# Mutating a minibinder against a Bacillales Hsp90 activator-like protein

The starting design is a 67-residue minibinder that meets its target with its first helix, a hydrophobic loop and its last strand. The target is an Activator of Hsp90 ATPase homologue 1/2-like C-terminal domain-containing protein from Bacillales, possibly a single domain of it.

Target sequence: MSRKCDCDTVESAFRKRVDGGMNNLTKFQINRPAQEVFEAFVDPEKIGNFWFSSSSARWEEGKSIMLFYDIYNAEVGITVHEIEVNKRIVFQWAGEENTVTITLNELDKATTIIEVNEEGFQENDPALLQKMIDNKEGWVYVLSCLKGYLEHGINTLREGLVK

Starting binder: MTLQQLASEVYYRNRTLDEPQVVENGDSRYRFWRDEDGIIIAENLDSGEIERYVYLFFLAFLRIRRR

All structures and outcomes here are computed, so experiments might show something different.

The binder's loop from Leu56 to Ala60 lies on a largely aromatic surface that includes target Trp51, Tyr69, Trp93 and Trp139. Binder Arg63 and Arg65 pair their backbones with target Glu75 and Asn73, while binder Tyr12 and Arg15 hold target Asp134. This design is the first lead, and each candidate is built on the current lead.

## L56H

Binder Leu56 rests against target Tyr69 and Tyr72. In the predictions, histidine here appears to be neutral, and the lead is unchanged. His56 keeps Tyr69 but loses Tyr72, suggesting that the latter contact is dispensable.

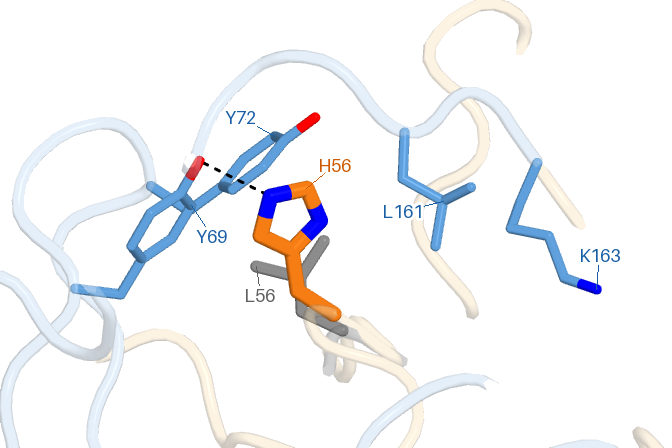
L56H beside target Tyr69, Tyr72, Leu161 and Lys163, with the old side chain gray, the new one orange and target residues blue. Dashes in these pictures mark polar contacts in a single prediction; a bond that most other predictions lack is treated as absent in the text.

## Q5F/F57S/R65E

Binder Gln5 hydrogen-bonds to the backbone of target Gly95. Binder Phe57 touches target Trp51, Tyr69, Tyr141 and Leu161, and binder Arg65 lies along target Phe68, Asn73 and Glu75. Engineered into the current lead, these mutations preserve predicted binding and are not kept.

Phe5 meets target Glu96, and Ser57 hydrogen-bonds to target Val162. Glu65 retains its backbone pairing despite the like charge of nearby target Glu75. Gains and losses may cancel.

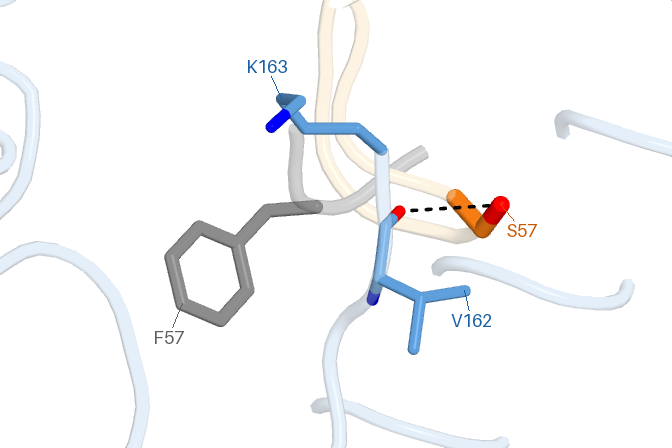
F57S near target Val162 and Lys163, with the old binder laid onto the new pose.

## I64W

Binder Ile64, in the last strand, only grazes target Tyr72, Asn73 and Ala74. The modelled complex bearing I64W is likely looser than that of the current lead, which stays. Trp64 leans on target Asn73, while binder Leu62 loses target Phe52. The bulky ring may disturb how the strand sits.

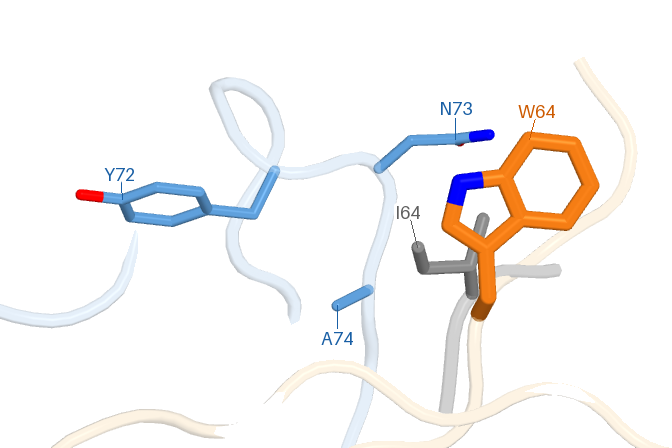
I64W with target Tyr72, Asn73 and Ala74.

## R67E

The binder's terminal Arg67 makes only glancing contact with target Asn73. Reversing its charge appears neutral for predicted binding, so the lead stands. Glu67 is just as peripheral, which probably explains the indifference.

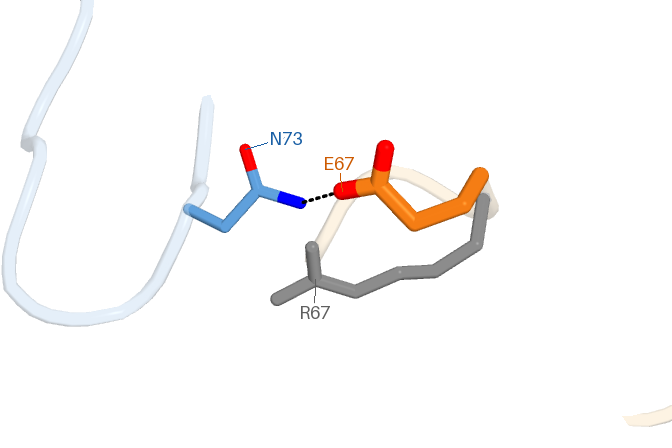
R67E beside target Asn73.

## L62V/R63E/I64P

In the binder's last strand, Leu62 nestles among target Phe52, Tyr69, Ala74, Glu75 and Val76, Arg63 forms a salt bridge with target Glu75, and Ile64 sits at the margin. Together, the mutations loosen predicted binding and are dropped.

Val62 reaches only target Val76, and Glu63 loses both the salt bridge and the backbone pairing. A shorter side chain, charge repulsion and proline's poor fit in strands could each contribute.

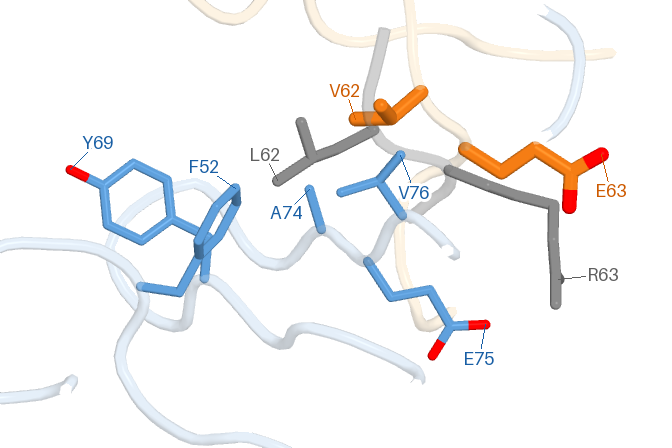
L62V and R63E with target Phe52, Tyr69, Ala74, Glu75 and Val76.

## V54F/R63H/R65I

Binder Val54, in the fourth strand, touches target Tyr72, while binder Arg63 and Arg65 grip the target strand at Glu75 and Asn73. The complex with these mutations is predicted to be looser, and the lead remains. The candidate cannot be placed reliably, so no new contacts are available to explain the result.

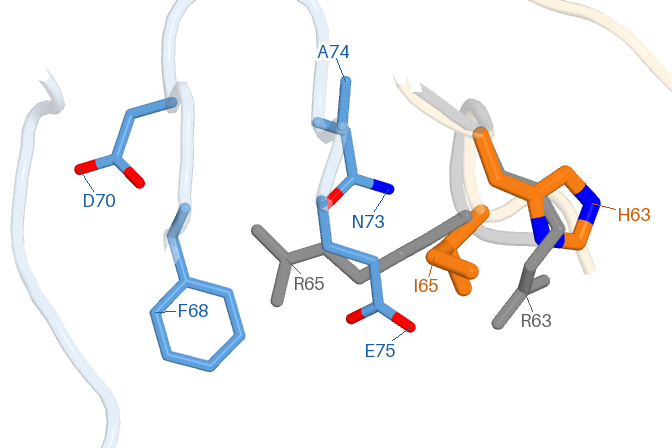
R65I and R63H with target Phe68, Asp70, Asn73, Ala74 and Glu75.

## L59W

Binder Leu59, in the hydrophobic loop, contacts target Trp93, Asn135 and Trp139. Tryptophan appears to leave computed binding about the same and is not adopted. It keeps those partners and adds target Trp51, Gly138 and Val142. Wider contact alone evidently does not guarantee a gain.

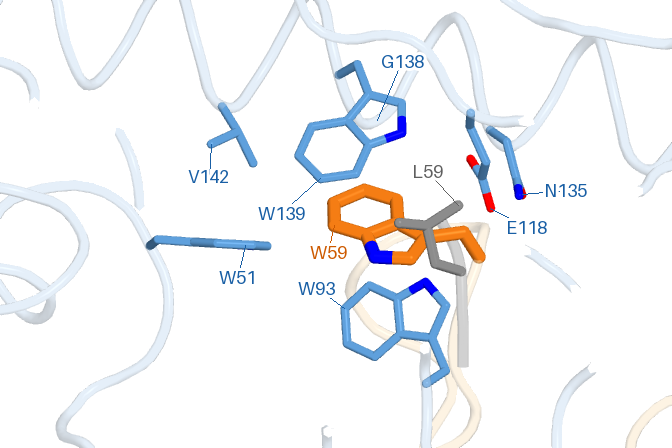
L59W among target Trp51, Trp93, Glu118, Asn135, Gly138, Trp139 and Val142.

## L59E

This candidate puts a carboxylate in place of the same leucine, beside target Trp93 and Trp139. The mutation preserves predicted binding, and the lead keeps leucine. Glu59 leaves the tryptophans for target Lys131, lies near the like-charged target Glu96 and hydrogen-bonds through its backbone to target Asn135. The new polar contacts may offset the lost packing.

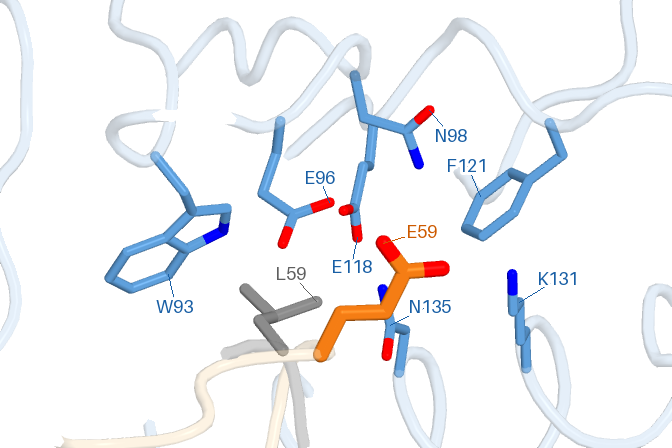
L59E with target Trp93, Glu96, Asn98, Glu118, Phe121, Lys131 and Asn135.

## F58P/L59V/R67Q

Binder Phe58 occupies a pocket formed by target Trp51, Asn135, Gly138, Trp139 and Val142. Binder Leu59 adjoins it at target Trp93, and binder Arg67 skims target Asn73. The modelled complex is likely no tighter or looser than with the current lead, which is retained.

Pro58 still meets target Trp51, Gly138 and Trp139, Val59 touches target Val76 and Trp93, and Gln67 has no lasting partner. Smaller nonpolar residues seem able to cover this surface adequately.

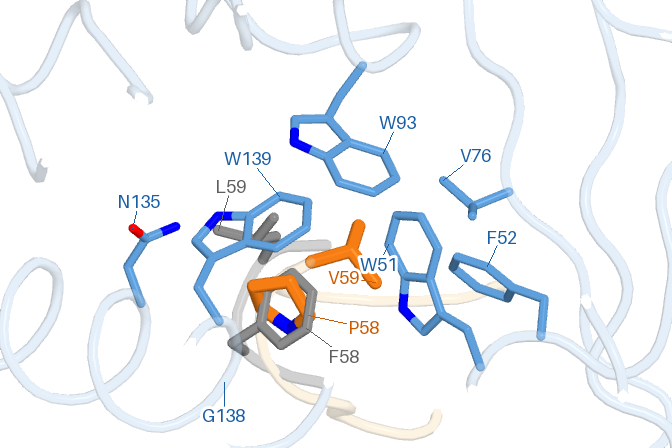
F58P and L59V with target Trp51, Phe52, Val76, Trp93, Asn135, Gly138 and Trp139.

## Q4D/Y55H/I64L

Binder Gln4, in the first helix, brushes target Val76, Ala94 and Glu96. Binder Tyr55 rests on target Asp134, and binder Ile64 borders the target strand. The combination appears neutral in the predictions and is set aside.

Asp4 makes no consistent contact, the His55 backbone hydrogen-bonds to target Lys163, and Leu64 meets target Ala74. These gains may balance losses that include the hydrogen bond from binder Tyr12 to target Asp134.

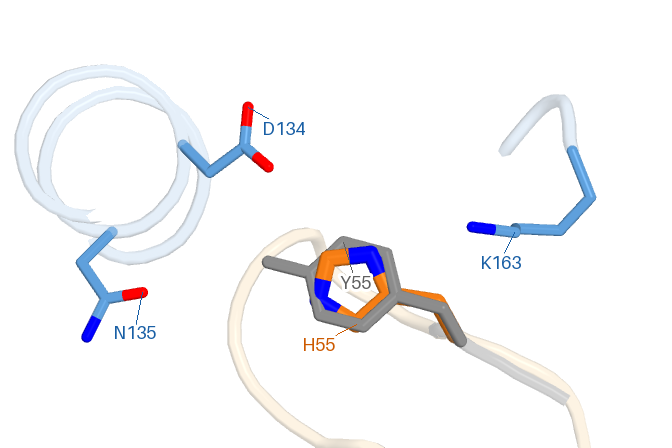
Y55H with target Asp134, Asn135 and Lys163.

## L56H/A60E/L62R

Binder Leu56 touches target Tyr69 and Tyr72, binder Ala60 sits on target Trp93, and binder Leu62 covers the patch around target Phe52. Built into the current lead, these mutations weaken predicted binding and are discarded.

No dependable bound arrangement emerges. Since L56H alone is neutral, the likelier cause is the charge placed on nonpolar surfaces at position 60, position 62 or both.

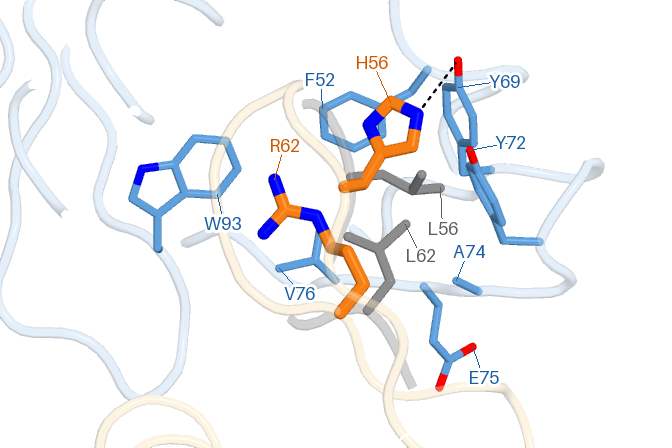
L62R and L56H with target Phe52, Tyr69, Tyr72, Ala74, Glu75, Val76 and Trp93.

## Y12F/L62F/R65L

Binder Tyr12, in the first helix, lies against target Ala127, Gln130 and Lys131 and hydrogen-bonds to target Asp134. Binder Leu62 and Arg65 both contact the target strand around Glu75. The computed complex is likely looser with these mutations, so the lead holds.

Phe12 keeps its packing but lacks the hydrogen-bonding hydroxyl. Phe62 keeps leucine's partners, and Leu65 loses target Phe68 and the side-chain hydrogen bond to target Asn73. Lost polar bonds or crowding at position 62 could be responsible.

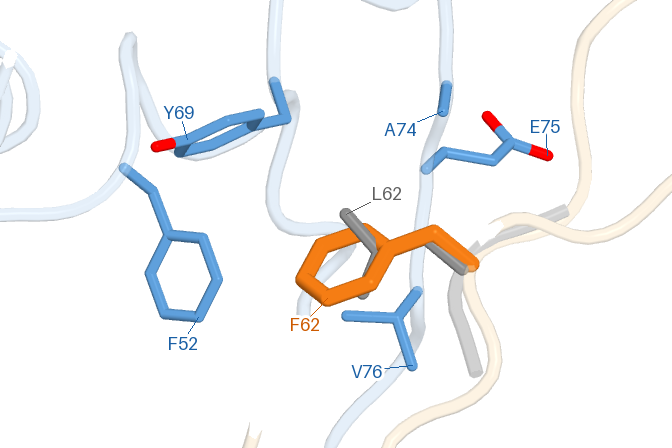
L62F among target Phe52, Tyr69, Ala74, Glu75 and Val76.

## Y55S/R63E/I64G

Binder Tyr55 contacts target Asp134, binder Arg63 pairs with target Glu75, and binder Ile64 lightly touches the same target strand. These mutations appear to compromise predicted binding and are not carried forward.

Ser55 leaves target Asp134, Glu63 keeps the backbone pairing without the salt bridge, and binder Leu62 loses target Phe52. Charge reversal and a flexible glycine plausibly unsettle the strand, though their effects cannot be separated.

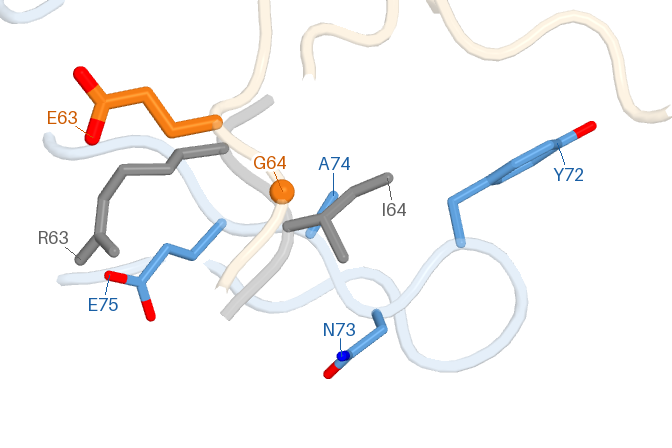
R63E and I64G with target Tyr72, Asn73, Ala74 and Glu75.

## Q5R/L59F/I64V

Binder Gln5 bonds to target Gly95, binder Leu59 touches target Trp93, Asn135 and Trp139, and binder Ile64 grazes target Tyr72 to Ala74. Engineered into the current lead, the mutations greatly tighten predicted binding. This candidate becomes the lead.

Arg5 forms a salt bridge with target Glu96, Phe59 adds target Trp51 and Gly138 to leucine's contacts, and Val64 remains marginal. Complementary charge, a well-fitting ring and valine's preference for strands may all help. None can take sole credit, especially as tryptophan at position 59 reaches similar partners without a gain.

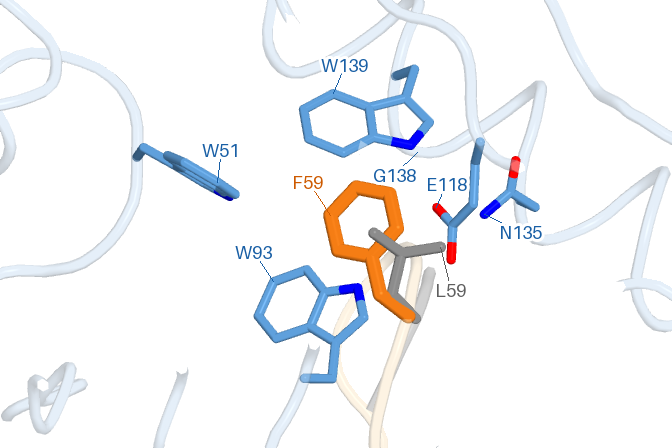
L59F among target Trp51, Trp93, Glu118, Asn135, Gly138 and Trp139.

## F57G

Binder Phe57 presses against target Trp51, Tyr69, Tyr141 and Leu161, and glycine removes its side chain entirely. The modelled complex bearing F57G is likely tighter than with the current lead, and the mutation is carried forward.

Gly57 only brushes target Asp134, but the backbone of binder Phe59 gains a hydrogen bond to target Asn135, and binder Leu62 picks up target Tyr69. Less bulk and more backbone freedom may let the neighbouring residues settle.

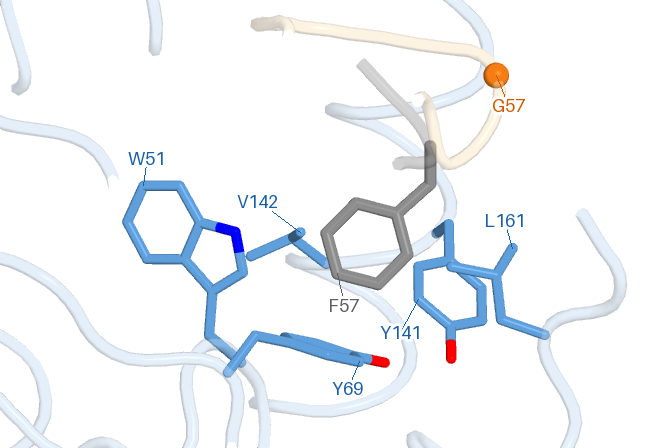
F57G with target Trp51, Tyr69, Tyr141, Val142 and Leu161.

## F58R

In the current lead, binder Phe58 has shifted from its starting pocket and lies against target Asp134, Glu137, Gly138, Tyr141 and Leu161. Arginine here appears to compromise predicted binding severely, and the lead keeps phenylalanine.

Arg58 gains a salt bridge with target Glu137 but loses target Asp134 and Tyr141, while binder Phe59 loses its hold on target Asn135. The charge pair apparently cannot replace nonpolar packing. Proline's earlier tolerance at this position involves a nonpolar residue in a differently seated loop.

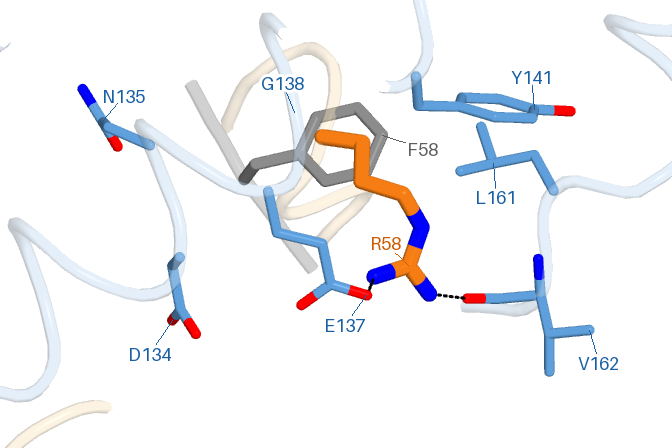
F58R with target Asp134, Asn135, Glu137, Gly138, Tyr141, Leu161 and Val162.

## G38K

Binder Gly38, in the third strand, scarcely reaches target Lys163. Introducing lysine preserves predicted binding, and the lead is unchanged. Lys38 makes the same faint contact, probably too peripheral for its charge to matter.

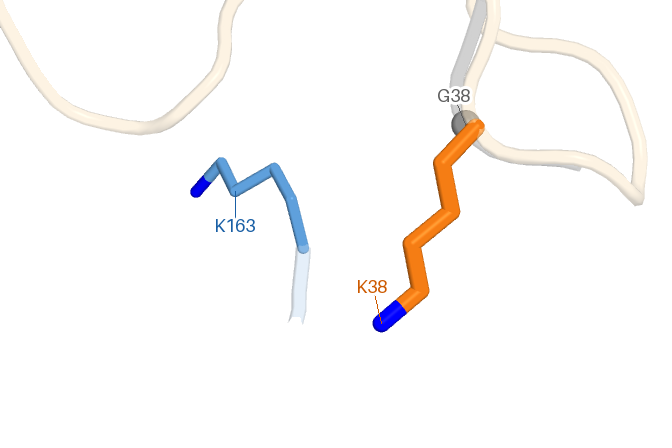
G38K beside target Lys163.

## Q5R/F57G/L59F/I64V and what the target wants

The best design combines Q5R/L59F/I64V with F57G. It is predicted to bind far better than the starting design, and its interface is modelled with confidence.

Final binder: MTLQRLASEVYYRNRTLDEPQVVENGDSRYRFWRDEDGIIIAENLDSGEIERYVYLGFFAFLRVRRR

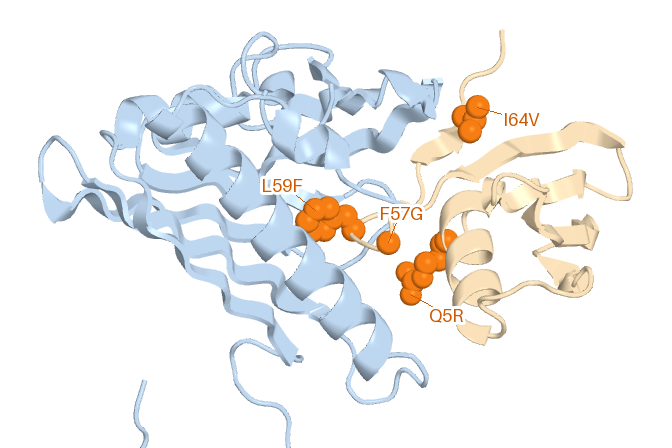
The final complex, with the target pale blue, the binder pale orange and side chains that differ from the start as orange spheres.

The predictions favor a binder loop with glycine at position 57 followed by two phenylalanines. Phe58 lies along the target helix near Tyr141, Phe59 fills the pocket lined by target Trp51, Trp93 and Trp139, and Ala60 rests on target Trp93. Arginine at position 58 is strongly disfavored in this arrangement.

In the binder's last strand, they favor leucine at 62 against target Phe52 and Val76, arginine at 63 opposite target Glu75, and a moderate aliphatic residue at 64, with Arg65 continuing the backbone pairing. Tryptophan at 64 is best avoided. Every candidate that alters position 62 or 63 fares worse, although each also carries other mutations, so charges at 60 or 62 and an acid at 63 call for caution.

Around this core, the favored design keeps binder Tyr12, Arg15 and Tyr55 as polar partners for target Asp134, and binder Glu9 for target Lys131. The role of binder Arg5 is less certain, because its salt bridge is not among the final design's contacts. Binder positions 38 and 67 accept a change of charge with little predicted effect.